Biochemist: The target is the exodeoxyribonuclease 7 small subunit from Alphaproteobacteria: MTKKNDKLEIPSDIQKLSFEEGLLELEKIITQLEDGRVTLDESIDIYTRGSQLRVHCESKLKSAKEKIEKIIPLEDGSIESESVEID

The starting binder is a nanobody: QVQLQESGGGLVQAGGSLRLSCAASGNISGILIEGWYRQAPGKEREFVASIAKPGYIYYADSVKGRFTISRDNAKNTVYLQMNSLKPEDTAVYYCAVLSRRSGGYFDFGIYWGQGTQVTVSS

The two are predicted to dock like this:
Amino acid sequence: MTKKNDKLEIPSDIQKLSFEEGLLELEKIITQLEDGRVTLDESIDIYTRGSQLRVHCESKLKSAKEKIEKIIPLEDGSIESESVEID
Amino acid sequence: QVQLQESGGGLVQAGGSLRLSCAASGNISGILIEGWYRQAPGKEREFVASIAKPGYIYYADSVKGRFTISRDNAKNTVYLQMNSLKPEDTAVYYCAVLSRRSGGYFDFGIYWGQGTQVTVSS
Repeated sequence: MTKKNDKLEIPSDIQKLSFEEGLLELEKIITQLEDGRVTLDESIDIYTRGSQLRVHCESKLKSAKEKIEKIIPLEDGSIESESVEID
Repeated sequence: QVQLQESGGGLVQAGGSLRLSCAASGNISGILIEGWYRQAPGKEREFVASIAKPGYIYYADSVKGRFTISRDNAKNTVYLQMNSLKPEDTAVYYCAVLSRRSGGYFDFGIYWGQGTQVTVSS
């Protein structure tokens, strides 16, 4: 179940990835692009997939952050919640 | 941001030669792969050649043996030497780069020049 308020189309195989799985593939893509052992034409496709993975990973991270902020307890007993003071 | 400026296009007789140049400026330290594309009237833009390092040079089949891509790192300029030109090579030639930017964990950009016209008369 994905939100799609975004024009960028995220392929279904990427949507299935966990945050960690997406980050791992993104690291491989960064290495491929920096290594330069591809044609410019191939690098455009790889760049596109990397952009999709980045959006996916950012979405996962945002969702996790929102869940953390929601479990901040009421002020009746935990007025020193650390999660309120994000560095 | 990378700005690309092509030059060297023009009119040439079949069998002749031209050398295209693509000068890069701006945040050029992140450039990883540079190349040339071309687009003839009524056709889709097509890959011509790319260069990343001396050992990573690629050509489209249609230009192998006739075109040579090279890079002058001191001038941040990529060249496309076009020999044995044919009327079929008539097109607008575009320079393109893939560049890594410094705006985060994954921050790459594809930049295109404005194009230079090459016309090969029979």

Where do they meet?

Structural biologist: All structures and binding effects here are computed, not measured. Numbering is sequential along each chain, without an antibody scheme. The binder's CDR3 loop covers a helical surface including target Leu26, Ile30, Leu33 and Tyr47. CDR1 and CDR2 meet the target's Gly36 to Thr39 loop and its flanks, while the framework reaches target Leu40 and Asp41. Each mutant is built on and compared with the template, meaning the best design so far.

Biochemist: Does G109N in CDR3 improve binding, or is it a liability?

Structural biologist: It's a predicted liability. Binder Gly109 only grazes target Tyr47, yet the mutant cannot be placed reliably. Perhaps the loop needs glycine's backbone freedom.

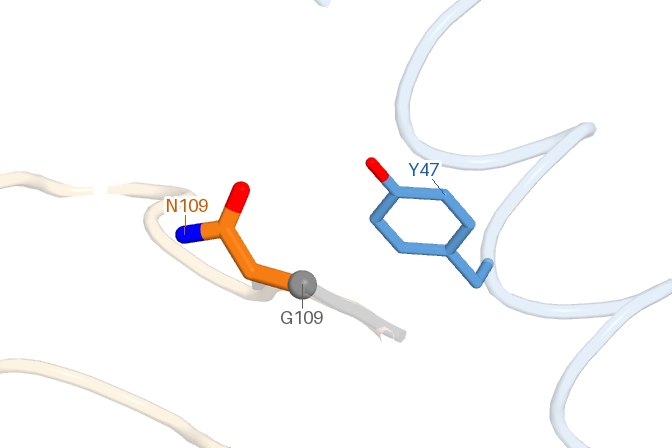
G109N near target Tyr47, with the old side chain gray, the new one orange and target residues blue. In every panel, a dashed line is a polar contact in that particular model; only those that persist from model to model count as bonds in the text.

Biochemist: Does Y105L, also in CDR3, bind worse than the template?

Structural biologist: No, it's predicted to bind about the same. Tyrosine touches target Leu23, Leu26 and Ile30 and hydrogen-bonds to Glu27. Leucine keeps only Leu26, suggesting the other contacts are dispensable.

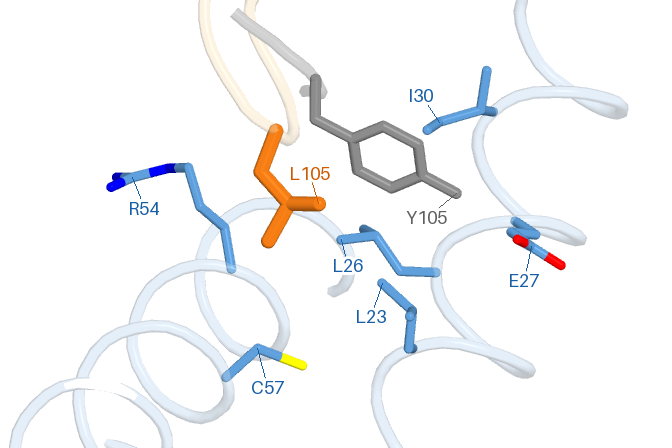
Y105L with target Leu23, Leu26, Glu27 and Ile30.

Biochemist: Is the CDR3 mutant I110M a stronger binder?

Structural biologist: No, it's expected to bind about as well. Methionine leaves target Tyr47 for Leu40 and Ile44, apparently an even exchange of hydrophobic contacts.

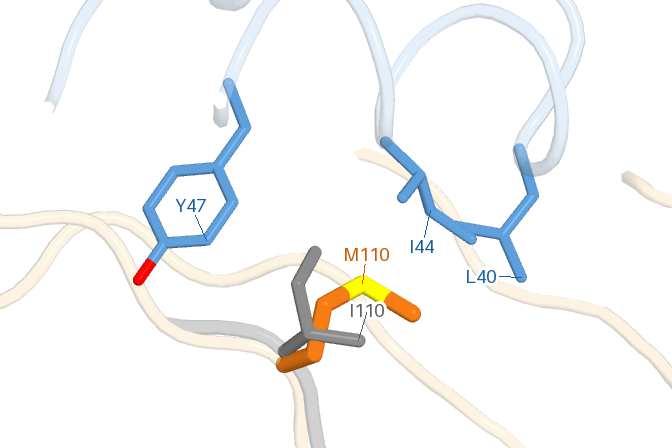
I110M with target Leu40, Ile44 and Tyr47.

Biochemist: Does Y105R weaken binding?

Structural biologist: No, predicted binding is essentially unchanged. A salt bridge to target Glu27 replaces tyrosine's packing and hydrogen bond, and may compensate for them. The starting design remains the template.

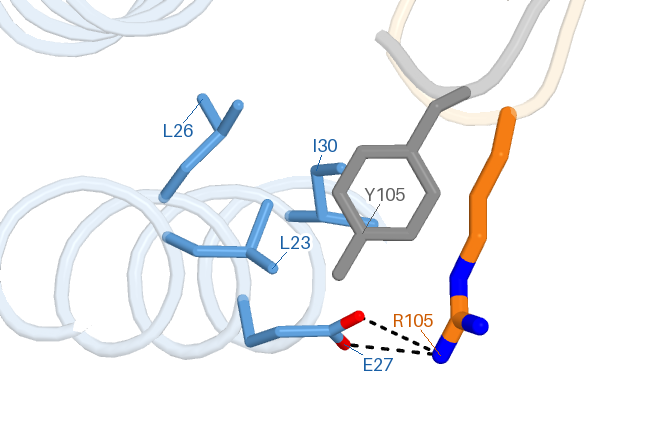
Y105R with target Leu23, Leu26, Glu27 and Ile30.

Biochemist: Does I33H in CDR1 help or hurt?

Structural biologist: It improves predicted binding and joins the template. Histidine stays against target Leu40 and trades Gly36 for Thr39. Binder Tyr58 also shifts its hydrogen bonding from the backbone of target Arg37 to those of Gly36 and Val38. A polar ring may suit this loop's exposed backbone better than isoleucine does.

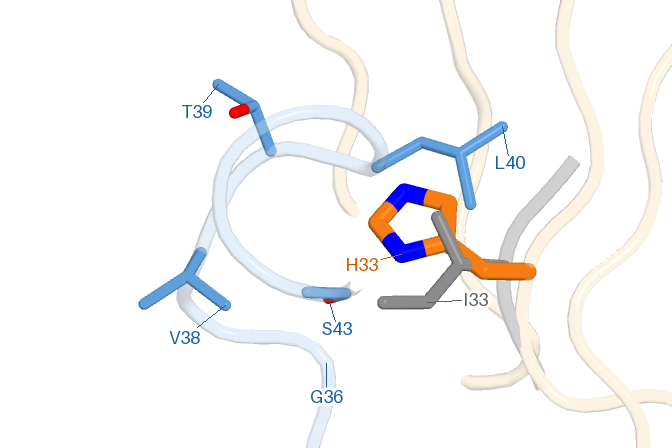
I33H with target Gly36, Val38, Thr39 and Leu40.

Biochemist: Is G35E+Y56G a worse binder than the new template?

Structural biologist: Yes, it's predicted to bind worse, with no dependable placement. In CDR1, glutamate adds bulk and charge where glycine just brushes target Leu40. In CDR2, losing Tyr56 removes packing against target Gly36 and Arg37 and a hydrogen bond to the latter. Either mutation could be responsible.

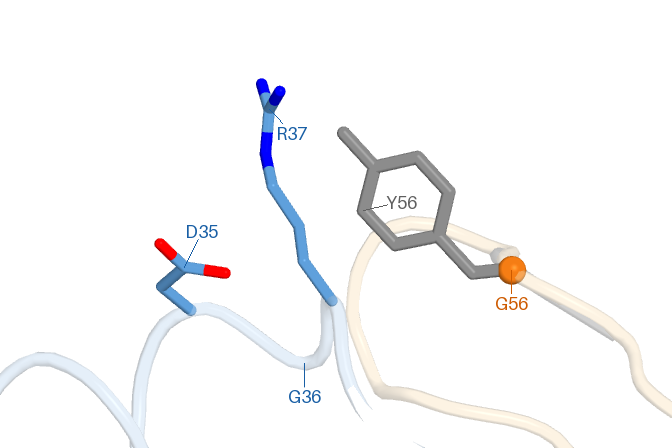
Y56G laid onto the template's pose, near target Asp35, Gly36 and Arg37.

Biochemist: Is the CDR3 mutant L98M stronger?

Structural biologist: No, computed binding is similar, so leucine stays. It rests on target Leu33, whereas methionine reaches Ser43, Ile44 and Tyr47. Either hydrophobic side chain seems adequate.

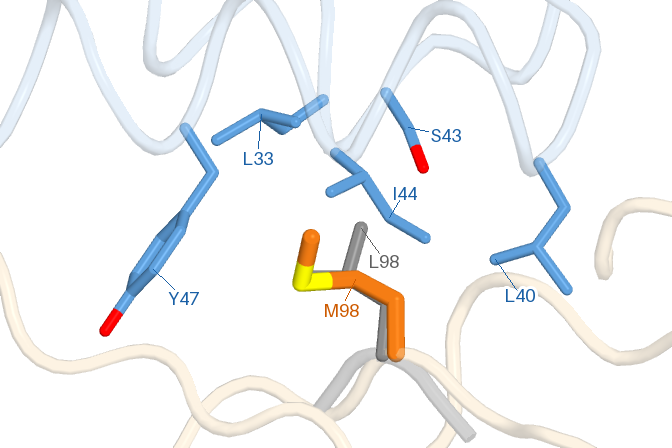
L98M with target Leu33, Ser43, Ile44 and Tyr47.

Biochemist: Does S50R in CDR2 make a weaker binder?

Structural biologist: Yes, far weaker in the prediction. Serine sits against target Leu40 and hydrogen-bonds to its backbone. The mutant finds no convincing pose, probably because arginine is too long for such a close approach.

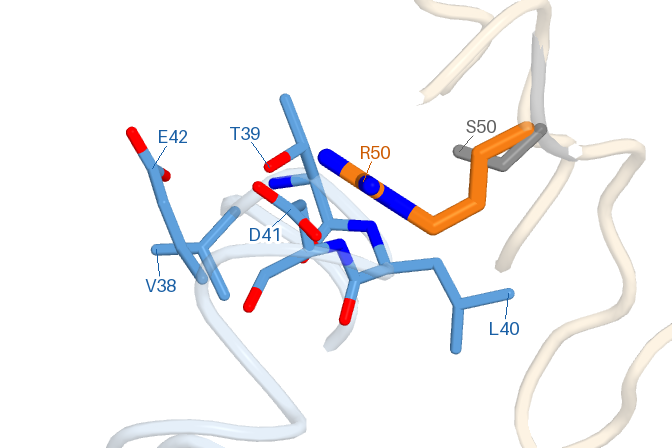
S50R laid onto the template's pose, near target Thr39, Leu40 and Asp41.

Biochemist: Is S50F+F108K an improvement or a liability?

Structural biologist: A large predicted liability, leaving the pose uncertain. Phenylalanine cannot supply serine's hydrogen bond to target Leu40. In CDR3, lysine puts a charge where Phe108 lies against target Ile30, Leu33 and Tyr47. Both look costly, but their effects cannot be separated.

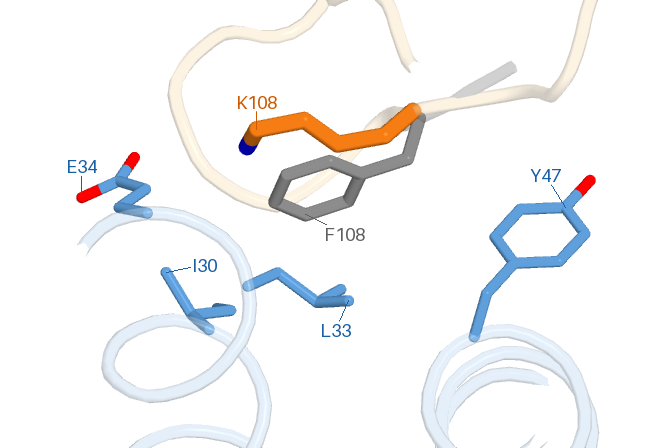
F108K laid onto the template's pose, near target Ile30, Leu33 and Tyr47.

Biochemist: Does H33W+F106W bind worse than the template?

Structural biologist: Yes, it's modelled as far worse, without a reliable pose. Binder His33 contacts target Thr39 and Leu40, while Phe106 in CDR3 nestles among target Leu26, Ile29, Ile30, Leu33, Gly50, Ser51 and Arg54. Tryptophan may overfill either site.

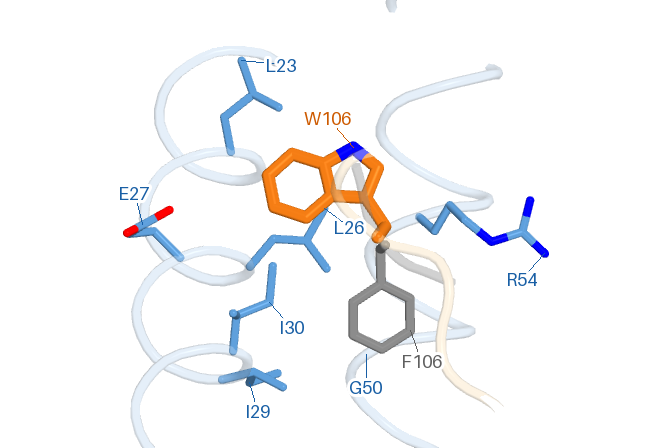
F106W with target Leu26, Ile29, Ile30, Gly50 and Arg54.

Biochemist: Does E34Y, in the binder's CDR1, bind more strongly?

Structural biologist: No, it's predicted to be weaker. Both side chains hardly reach target Leu40, so direct contacts don't explain it. Binder Ser50 loses its packing against that leucine, which suggests an indirect effect.

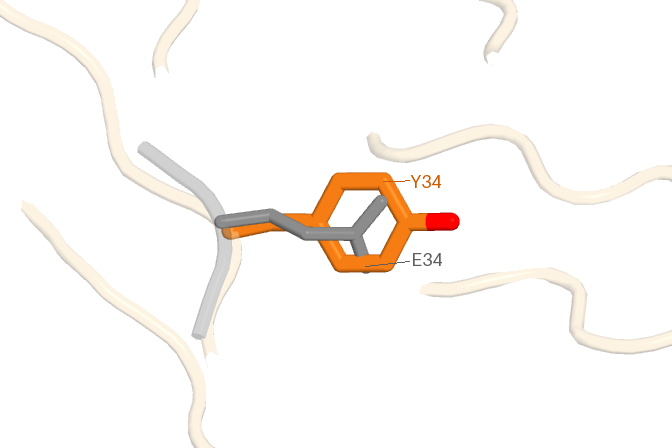
E34Y, with no target residue close enough to draw.

Biochemist: Does L32V+G109Y weaken binding?

Structural biologist: Yes, predicted binding is far weaker, and the pose is unresolved. Valine shortens a CDR1 side chain that leans on target Glu34, while tyrosine replaces the glycine near target Tyr47. G109N makes the glycine's loss a suspect, but valine may contribute.

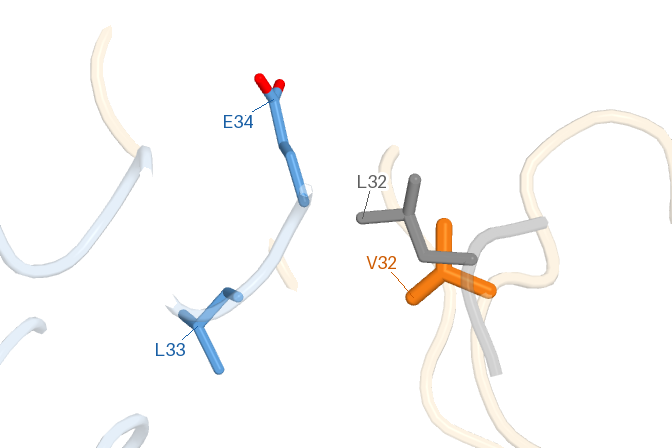
L32V with target Leu33 and Glu34.

Biochemist: Does P54M+Y56G in CDR2 help or hurt?

Structural biologist: It hurts predicted binding, and no clear pose emerges. Proline scarcely contacts target Asp35 but may stiffen CDR2. Binder Tyr56 again gives up its hold on target Arg37, though neither mutant containing Y56G isolates that loss.

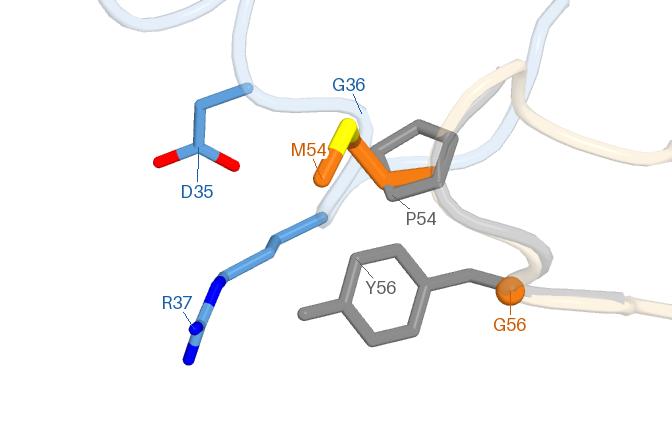
P54M+Y56G laid onto the template's pose, near target Asp35, Gly36 and Arg37.

Biochemist: Is the binder worse after Y56R?

Structural biologist: Yes, it's expected to bind worse. Arginine gains a salt bridge and a backbone hydrogen bond with target Asp35, but loses tyrosine's hydrogen bond to target Arg37 and brings a positive charge beside it. Repulsion and the lost contacts plausibly outweigh the gains.

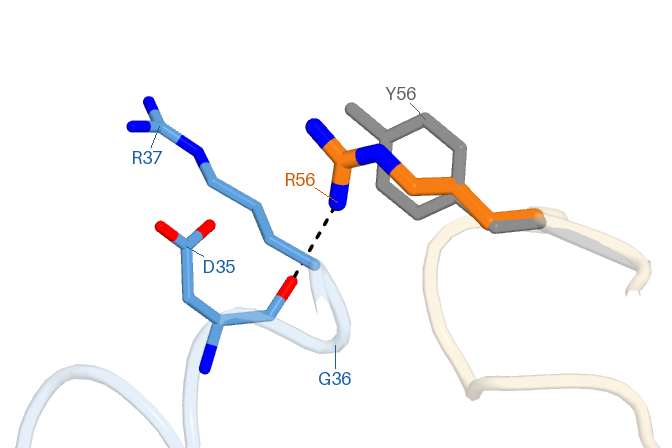
Y56R with target Asp35, Gly36 and Arg37.

Biochemist: Is the CDR2 mutant Y58E a stronger binder?

Structural biologist: No, it's predicted to be far weaker, with no trustworthy placement. Tyrosine lies along target Arg37, Val38 and Thr39 and hydrogen-bonds to the loop's backbone. Glutamate offers neither a ring nor a hydroxyl donor, and a nearby positive charge apparently cannot make up for that.

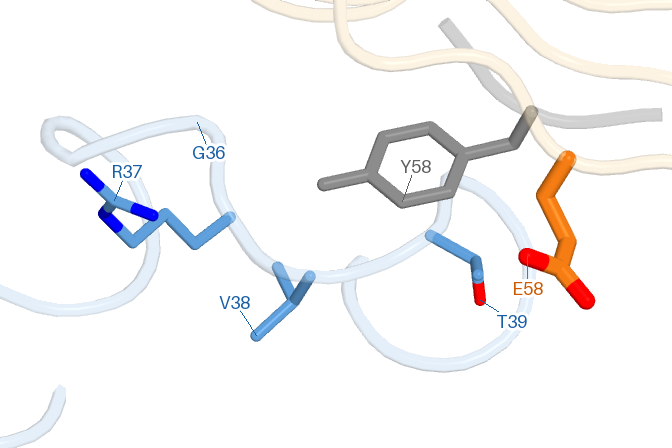
Y58E with target Gly36, Arg37, Val38 and Thr39.

Biochemist: Does F106Q make it a weaker binder?

Structural biologist: Yes, weaker by prediction, with an uncertain pose. Polar glutamine probably cannot replace the ring in the hydrophobic pocket around target Leu26, Ile29, Ile30 and Leu33.

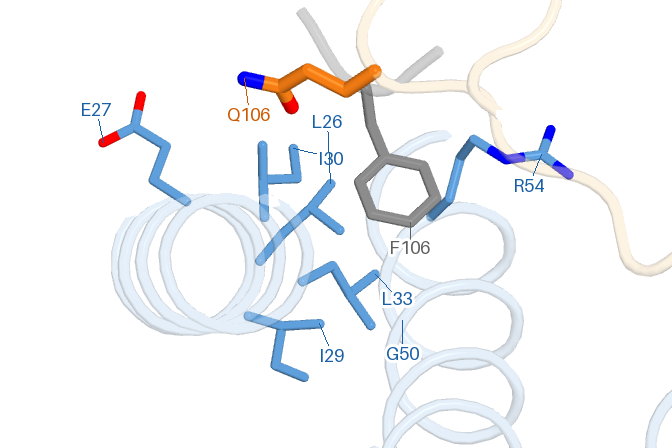
F106Q with target Leu26, Ile29, Ile30 and Leu33.

Biochemist: Does A52S+F108Y improve binding, or is it a liability?

Structural biologist: It improves predicted binding, and both mutations enter the template. Each adds a hydroxyl. In CDR2, Ser52 keeps alanine's contact with target Gly36 and hydrogen-bonds to its backbone. Binder Tyr108 retains target Leu33 and Tyr47, loses Ile30 and hydrogen-bonds to Glu34. Binder Tyr58 also switches back to the backbone of target Arg37. Either new hydroxyl, or both, could explain the gain.

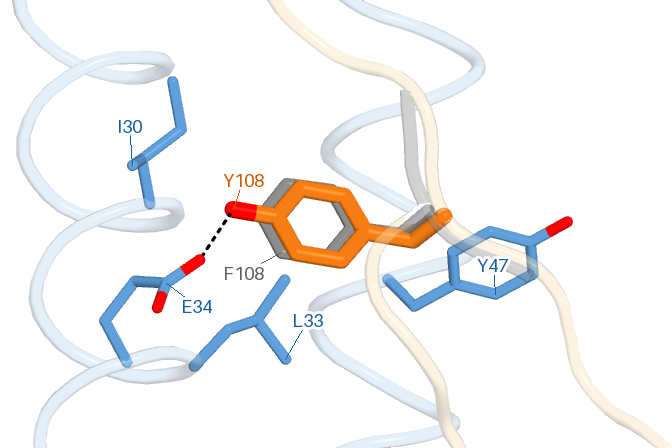
F108Y with target Ile30, Leu33, Glu34 and Tyr47.

Biochemist: Does I110A bind worse than that template?

Structural biologist: No, it's predicted to bind better, and is kept. Isoleucine here presses against target Ile44 and Tyr47, which alanine only skims, and binder Leu98 loses contact with target Ser43. These losses don't explain the gain, though a smaller residue might ease crowding.

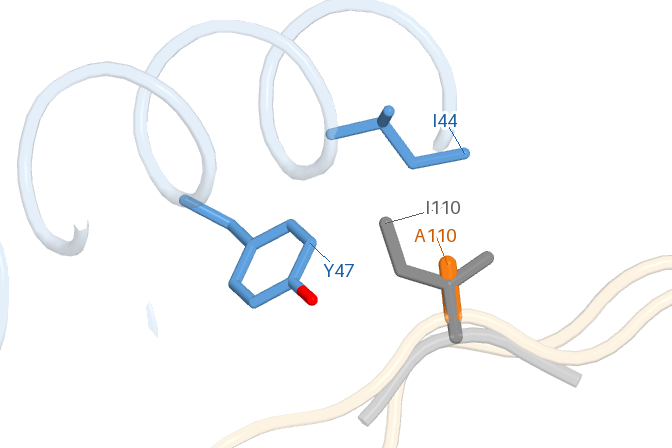
I110A with target Ile44 and Tyr47.

Biochemist: Which design is best overall?

Structural biologist: I33H+A52S+F108Y+I110A is predicted to bind far better than the start, with moderate confidence in its interface. Its sequence is: QVQLQESGGGLVQAGGSLRLSCAASGNISGILHEGWYRQAPGKEREFVASISKPGYIYYADSVKGRFTISRDNAKNTVYLQMNSLKPEDTAVYYCAVLSRRSGGYFDYGAYWGQGTQVTVSS

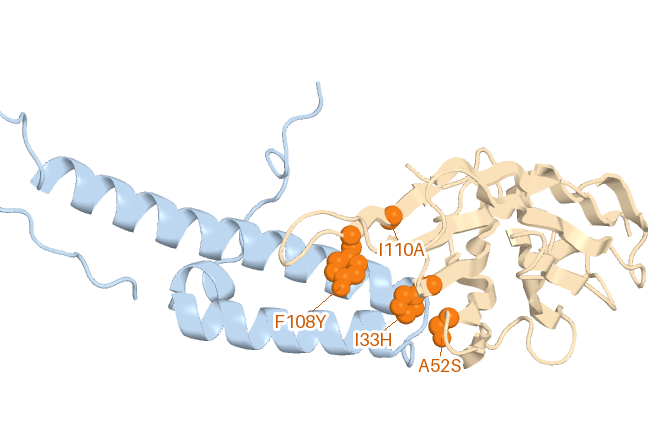
The final complex, with the target pale blue, the binder pale orange and the mutated side chains as orange spheres.

Biochemist: What does this target want from a binder?

Structural biologist: The predictions favor aromatic rings on both parts of the site. Against the helices, binder Phe106 fills a hydrophobic pocket and Tyr108 combines packing with a hydrogen bond. Along the target's loop, they favor binder Tyr56 and Tyr58, supported by compact side chains that can bond to backbone: His33, Ser50 and Ser52, the last seen only together with Tyr108.

Binder position 105 tolerates leucine or arginine, 98 accepts methionine, and 110 does best with alanine among the residues tried. The predictions argue against bulk at binder position 50, arginine at 56, glutamate at 58, glutamine at 106, tyrosine at 34, and replacing Gly109.